Q: What stands out at the binding site of this xylose isomerase-like TIM barrel domain-containing protein from Bacillota?

A: A leucine on a target helix, offering a hydrophobic foothold among arginines, lysines and aspartates. All structures and binding outcomes discussed here are computed, not measured.

Q: The target sequence is: MWKGGCDMEIGVFSKTYETSDLRDTYRRMTGQGIYHTQFNLANAGLATLPENIRDEDIEHIRKLTEEFGITIDAITGTFNMIDPDEEARRKGCGQLAVQCRIARELNIPVVTLCTGSKNPESKWKWHDDNLKRSSWDDLMRSTEAVLKYAEDNHVYLGVETEASNIVNTPARARKYLDTVGSPWLKIIMDGANLFRPRQVPDMKNVLSEAFDLLGGDIVLAHAKDFSLDGTLSFVAVGQGILDFPYYIGLLKKSGYDGALIMHGLSEQQVPESMRFLEGML

The starting minibinder, 93 residues long, is: MSKKIEELMIQLYDLVEEKFGFPKELEDLAALIKIILGAKTQEEFFKTATQFAFDVEEAIVIAKKKGLDTSEVEALVKELFKEAEKFEEEMKK

The two are predicted to dock like this:
Amino acid sequence: MWKGGCDMEIGVFSKTYETSDLRDTYRRMTGQGIYHTQFNLANAGLATLPENIRDEDIEHIRKLTEEFGITIDAITGTFNMIDPDEEARRKGCGQLAVQCRIARELNIPVVTLCTGSKNPESKWKWHDDNLKRSSWDDLMRSTEAVLKYAEDNHVYLGVETEASNIVNTPARARKYLDTVGSPWLKIIMDGANLFRPRQVPDMKNVLSEAFDLLGGDIVLAHAKDFSLDGTLSFVAVGQGILDFPYYIGLLKKSGYDGALIMHGLSEQQVPESMRFLEGML
Amino acid sequence: MSKKIEELMIQLYDLVEEKFGFPKELEDLAALIKIILGAKTQEEFFKTATQFAFDVEEAIVIAKKKGLDTSEVEALVKELFKEAEKFEEEMKK
Repeated sequence: MWKGGCDMEIGVFSKTYETSDLRDTYRRMTGQGIYHTQFNLANAGLATLPENIRDEDIEHIRKLTEEFGITIDAITGTFNMIDPDEEARRKGCGQLAVQCRIARELNIPVVTLCTGSKNPESKWKWHDDNLKRSSWDDLMRSTEAVLKYAEDNHVYLGVETEASNIVNTPARARKYLDTVGSPWLKIIMDGANLFRPRQVPDMKNVLSEAFDLLGGDIVLAHAKDFSLDGTLSFVAVGQGILDFPYYIGLLKKSGYDGALIMHGLSEQQVPESMRFLEGML
Repeated sequence: MSKKIEELMIQLYDLVEEKFGFPKELEDLAALIKIILGAKTQEEFFKTATQFAFDVEEAIVIAKKKGLDTSEVEALVKELFKEAEKFEEEMKK
């Protein structure tokens, strides 16, 4: 038996498998040799953020997770925390309570968050209002609400920087963590999310600065890659230009020893991406 | 459009240079000052001012991690945010 703390395990975002049947999801995942996942409830035929959940749905997930030997490292909890529609924000916060309960009952250590955008079309589209102090105040209110649920359920909220969101840089994320001051608010590190096109020539320094700011607060790590051909495009890990040896070295130096979750790829790309990462872990 | 905002941005540039140094950040701040001095629309002016304030806040985070005194820069950027909010209110009339 492996004693832990020596190697990061490779995991995958569960939506990589385009199926709503949980048994099928886990069969495909383990068929590719993967036993760690960031889980989205849609792969069990549920809404990603349900307003309520039945005990039998939780038990179904528990049984199949145990049957296939899967570890669920995180559950998706992303909603627009600064949605310009205040009712949508309130609804999302309530849905987060459900996610935190599910995480507690399934022993999932992390619920994932993004911070959102004032863009009325999508939380994944930038809006200049994200620069306003009132938008930051909305983020603080939403964060206060969801942290109560995380604290009550002893679950971390992992925030990822995202170019389209109000918290879009490591410095902004550091400010966010410090302002909130909660041990339950932590970071999902994704090396590919750290770059604007102009920063790519300075890659190692960009990575090092992000880890200087955030490395002590990492609770989950992603493996996602990007290419730059006029514009920055996310690609499967191993197919782009991110310096994975340097990134993984920084993860290890930070003390992170959890799973490295592949993200931003198709099911058919998984075997090659796994071979790429296995040479480095 | 707002002489006060322009003056605050120049004051912040000088203060960041004095207190932090940070030559790469100063290059970005200087570019934003040049953009706002030539701004043709209120929207461009407001966007540039808020981006400048945002960049100063990022510099503050980095400076704090390095153990530098950020109190004067923090006070001045708060003033810039207040003036930007006033400008936005005038835009909506």

How do they meet?

A: Binder helix 3 runs along target residues Asp128, Leu131 and Lys132, the stretch from Thr169 to Lys175, and Leu213. Helix 4 meets the target's Lys132 and Arg133, and helix 2 reaches its Asp202. Throughout, residues numbered above 93 are the target's and the others are the binder's. Each round compares one substitution with the reference, the best design up to that point.

Q: What does p.Phe54Asp do in helix 3?

A: It is computed to be unfavorable. Phe54 rests against the target's Leu131 and Arg172, whereas the aspartate variant has no reliably predicted placement. Despite the nearby arginine, burying a charge beside a leucine is probably costly.

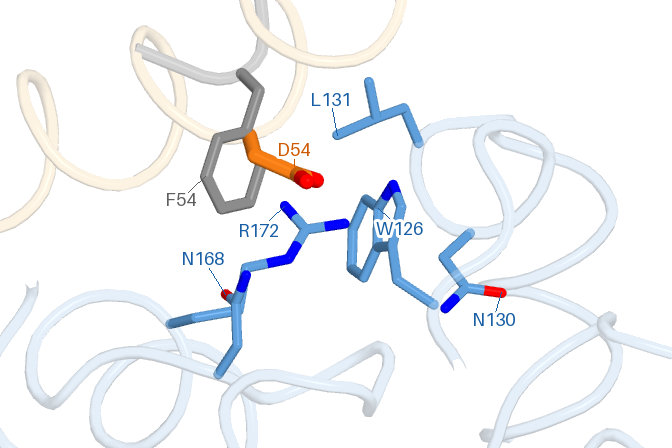
The p.Phe54Asp variant is laid onto the reference pose, with the old side chain gray, the new one orange and target residues, including Leu131 and Arg172, blue. These views use one predicted model apiece and draw its polar contacts as dashes; the discussion ignores those that don't recur across predictions.

Q: And p.Lys47Asn, earlier in that helix?

A: This variant ranks lower. Lys47 lies against the target's Asp128 and forms a salt bridge with it; with asparagine, the docking becomes uncertain. The shorter side chain may be unable to cover that spot.

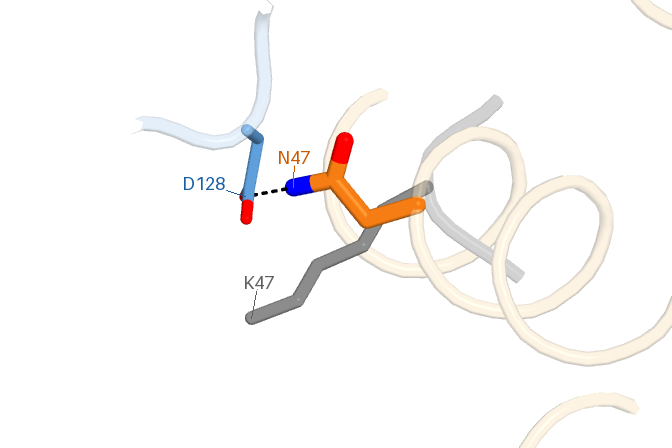
The p.Lys47Asn substitution is shown beside target Asp128.

Q: How does p.Lys82Asp, a charge reversal in helix 4, fare?

A: Computed binding goes up sharply, and this becomes the reference. Lys82 has no consistent partner, but Asp82 forms a salt bridge with the target's Arg133. Glu85 also pairs with Arg133, and Phe54 gains a backbone hydrogen bond with Arg172. Meanwhile Glu57 gives up its bridge to Arg133, and Glu88 stops packing against Lys132. Helix 4 plausibly now offers Arg133 a more welcoming, acidic surface.

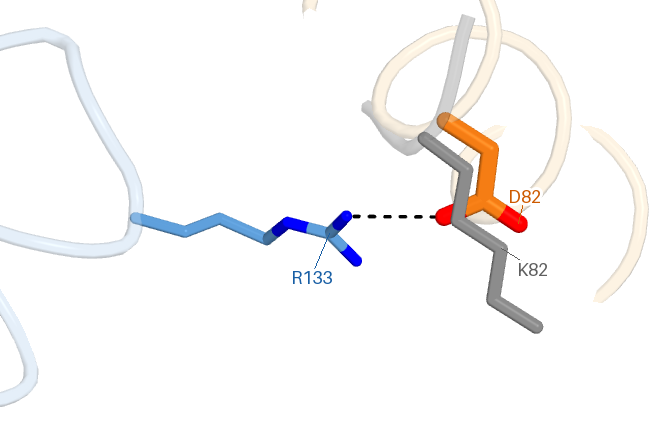
Target Arg133 appears with p.Lys82Asp.

Q: What about p.Glu57Tyr in helix 3?

A: The modelled interface deteriorates badly. In the reference, Glu57 forms salt bridges with the target's Arg172 and Lys175. Neutral tyrosine cannot replace them, which may be why no dependable arrangement of the complex emerges.

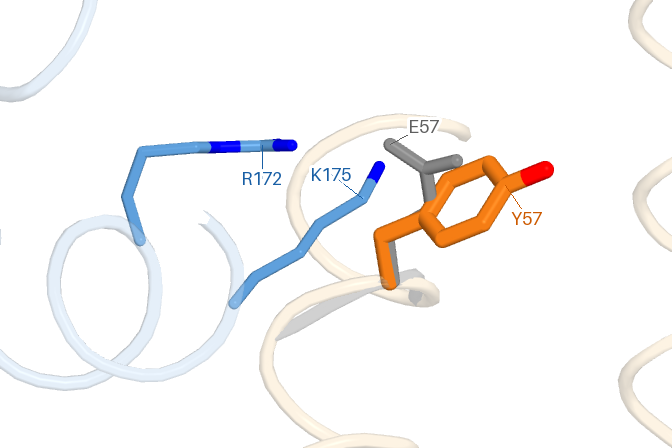
The p.Glu57Tyr variant is overlaid on the reference pose near target Arg172 and Lys175.

Q: Does p.Thr50Leu, on the same helix, change anything?

A: It is predicted to stabilize the complex and is carried forward. Thr50 only grazes the target's Leu131, while Leu50 settles against it. A longer, nonpolar side chain likely shields more of that hydrophobic surface from water.

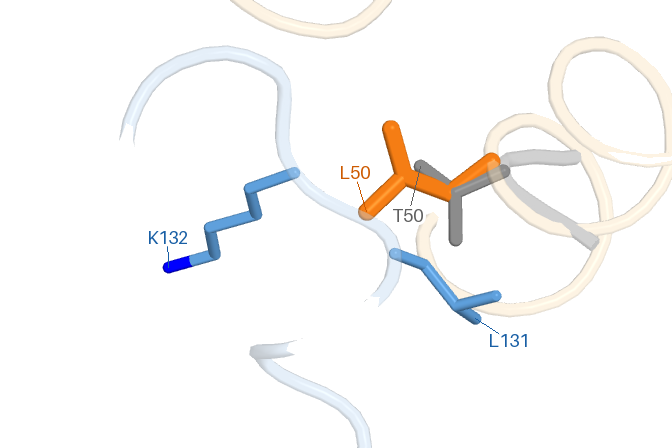
The p.Thr50Leu substitution is drawn with target Leu131 and Lys132.

Q: What comes of p.Glu85Tyr in helix 4?

A: Computed binding goes down steeply. The substitution removes the carboxylate that pairs with the target's Arg133, and the binder's position becomes doubtful. Asp82 alone is apparently insufficient there.

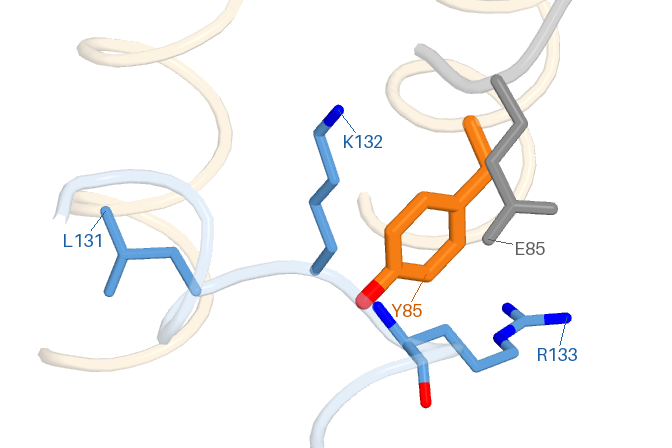
Target Leu131, Lys132 and Arg133 accompany p.Glu85Tyr.

Q: Back in helix 3, how does p.Val61Tyr compare?

A: It ranks lower than the reference. Val61 nestles against the target's Ala171, Arg174 and Lys175. Tyrosine keeps the two basic neighbors but loses Ala171, perhaps because its ring cannot sit as close. Elsewhere, binder Glu25 comes near target Glu209, a possible source of repulsion.

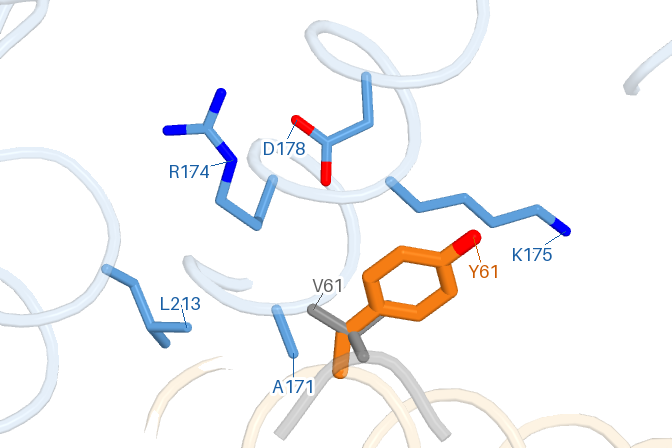
The p.Val61Tyr substitution is shown among target residues including Ala171, Arg174 and Lys175.

Q: And p.Lys65Asp, a turn further along?

A: It is predicted to destabilize the complex severely. Both lysine and aspartate touch the target's Leu213, so the contacts do not explain the drop. An acid near the target's Asp212 could be unwelcome, but that is conjecture.

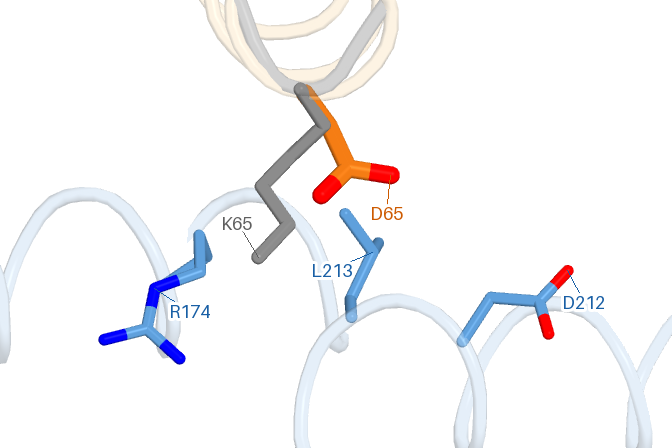
Target Arg174, Asp212 and Leu213 are drawn around p.Lys65Asp.

Q: What happens in the round with p.Phe54Asn?

A: The modelled interface improves, and Asn54 joins the reference. Like phenylalanine, it lies against the target's Leu131 and Arg172. The earlier backbone hydrogen bond with Arg172 gives way to a hydrogen bond to the backbone of Leu131. Aspartate, though tried in an earlier background, is a useful contrast: it has nearly the same shape, but asparagine is neutral and its side chain can donate a hydrogen bond. That may be why this polar residue can replace the ring.

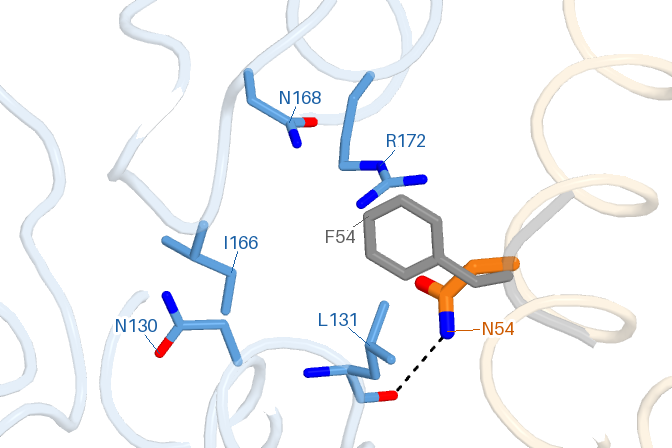
The p.Phe54Asn substitution appears with target residues including Leu131, Asn168 and Arg172.

Q: How about p.Phe81Glu in helix 4?

A: It is computed to be strongly unfavorable. Phe81 presses against the target's Arg133, and Glu81 trades that packing for a salt bridge. With Asp82 and Glu85 already engaging the arginine, another acid probably adds little, crowds like charges and sacrifices a useful aromatic surface.

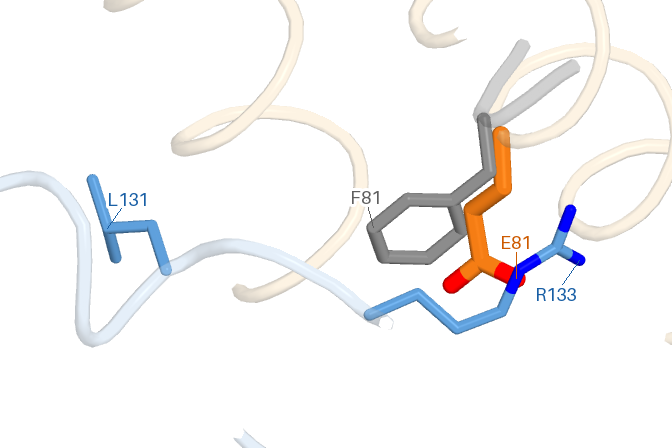
Target Leu131 and Arg133 are shown with p.Phe81Glu.

Q: Where does p.Val61Glu land?

A: It ranks far lower. Valine's fit against the target's Ala171, Arg174 and Lys175 is replaced by an unresolved binding geometry. This spot seems to call for nonpolar packing despite its basic neighbors, whose long side chains offer hydrocarbon as well as charge.

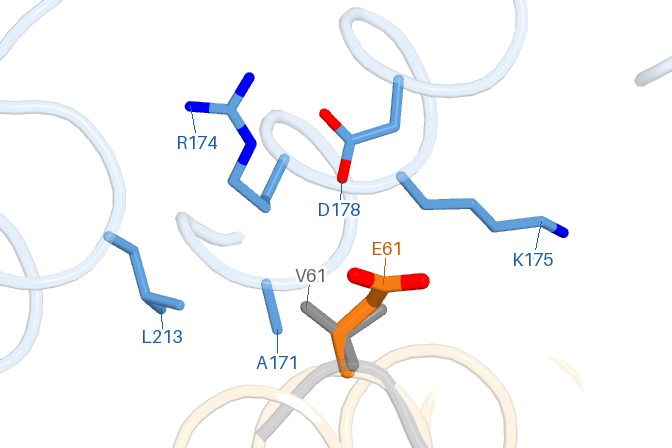
The p.Val61Glu variant is superimposed on the reference pose beside target residues including Ala171, Arg174 and Lys175.

Q: What is the effect of p.Lys47Tyr?

A: Computed binding goes up, so the reference takes on Tyr47. The salt bridge with the target's Asp128 disappears, but tyrosine still leans on that residue and adds a hydrogen bond to Asp129. Together with the asparagine result, this suggests that reach and packing matter more here than positive charge.

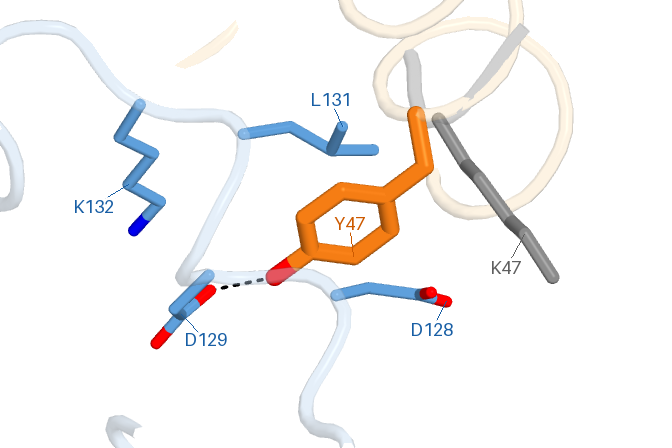
The p.Lys47Tyr substitution is drawn with target Asp128, Asp129, Leu131 and Lys132.

Q: And p.Val61Ile?

A: The ranking is essentially unchanged, and Val61 stays. Isoleucine touches the same target residues, Ala171, Arg174 and Lys175, consistent with a preference for compact, branched hydrophobic side chains. A salt bridge appears between binder Asp28 and target Arg198 without evident net benefit.

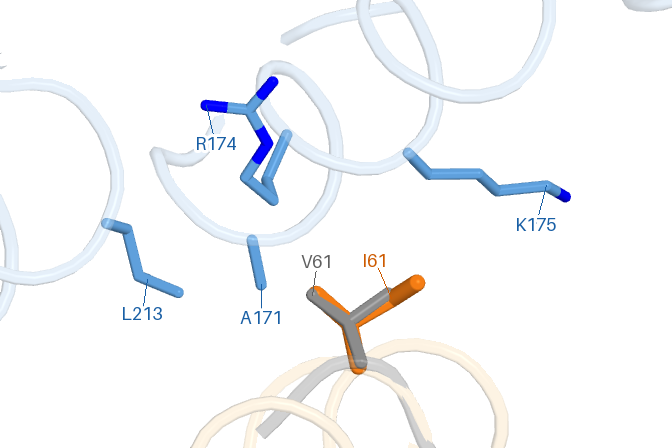
Target Ala171, Arg174, Lys175 and Leu213 appear alongside p.Val61Ile.

Q: Over in helix 2, what does p.Lys24Gly do?

A: Computed binding holds about level, and the reference keeps Lys24. The lysine pairs with Asp202 in a target loop, while glycine makes no lasting contact. That salt bridge seems to contribute little, as is common for ion pairs exposed to water.

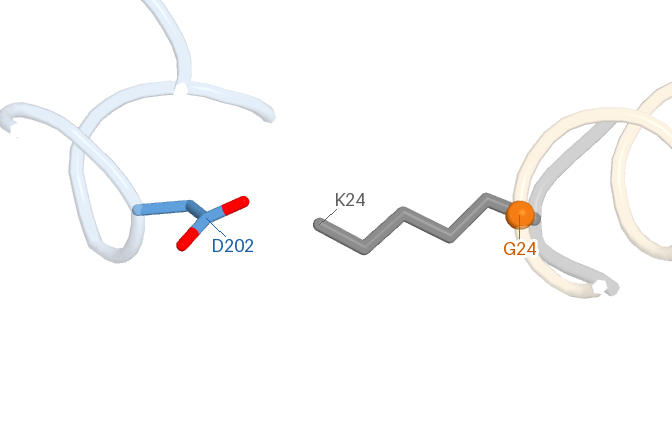
The p.Lys24Gly substitution is shown with target Asp202.

Q: How does p.Glu57Leu turn out?

A: It is predicted to destabilize the complex greatly. Glu57 bridges to the target's Lys175 in this reference, and with leucine there is no trustworthy placement of the binder. Since aromatic and aliphatic replacements both fare poorly, the negative charge is probably what counts.

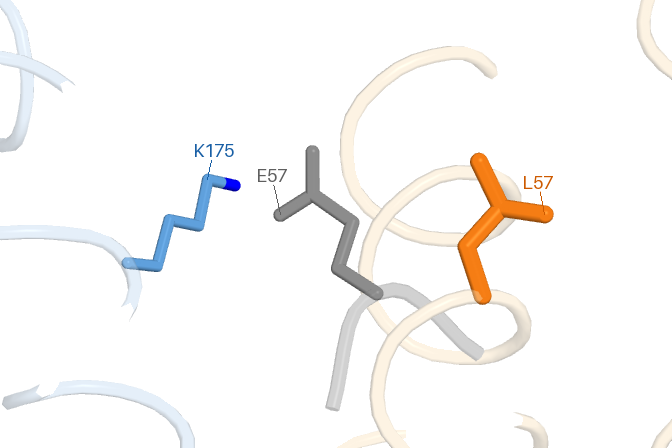
Target Lys175 is drawn beside p.Glu57Leu.

Q: Where does that leave the design?

A: The overall best carries p.Lys47Tyr/p.Thr50Leu/p.Phe54Asn/p.Lys82Asp. It ranks far higher than the start, and its interface is predicted with confidence.

Its sequence is: MSKKIEELMIQLYDLVEEKFGFPKELEDLAALIKIILGAKTQEEFFYTALQFANDVEEAIVIAKKKGLDTSEVEALVKELFDEAEKFEEEMKK

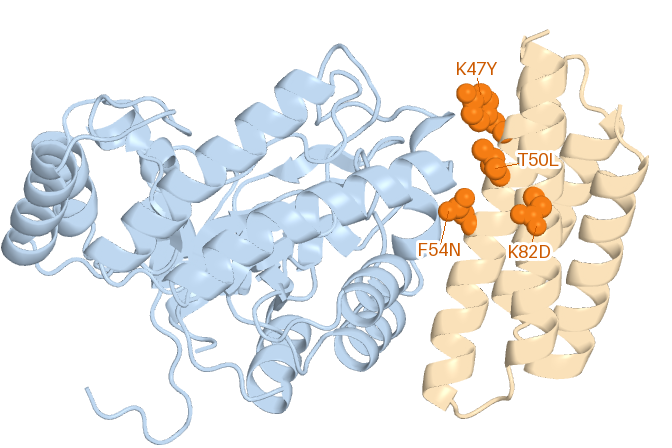
The whole final complex shows the target in pale blue and the binder in pale orange, with side chains that differ from the start as orange spheres.

Q: What does this target want from a binder?

A: Along binder helix 3, the predictions favor tyrosine at 47 to reach the target's Asp128 and Asp129, leucine at 50 against Leu131, and a neutral amide at 54 to bond with that leucine's backbone. They also favor an acid at 57 for Lys175, valine or isoleucine at 61 over Ala171, and lysine rather than aspartate at 65. On helix 4, they favor meeting Arg133 with an aromatic ring at 81 and acids at 82 and 85. Lys24 looks dispensable, while Phe46, Gln51, Glu58 and Glu88 make contacts whose importance is untested.

The predictions weigh against asparagine at 47, a bulky ring at 61, removing the acids at 57 or 85, and adding acids at 54, 61, 65 or 81. Even on this basic surface, they favor negative charge only where it meets a positive partner without giving up useful packing.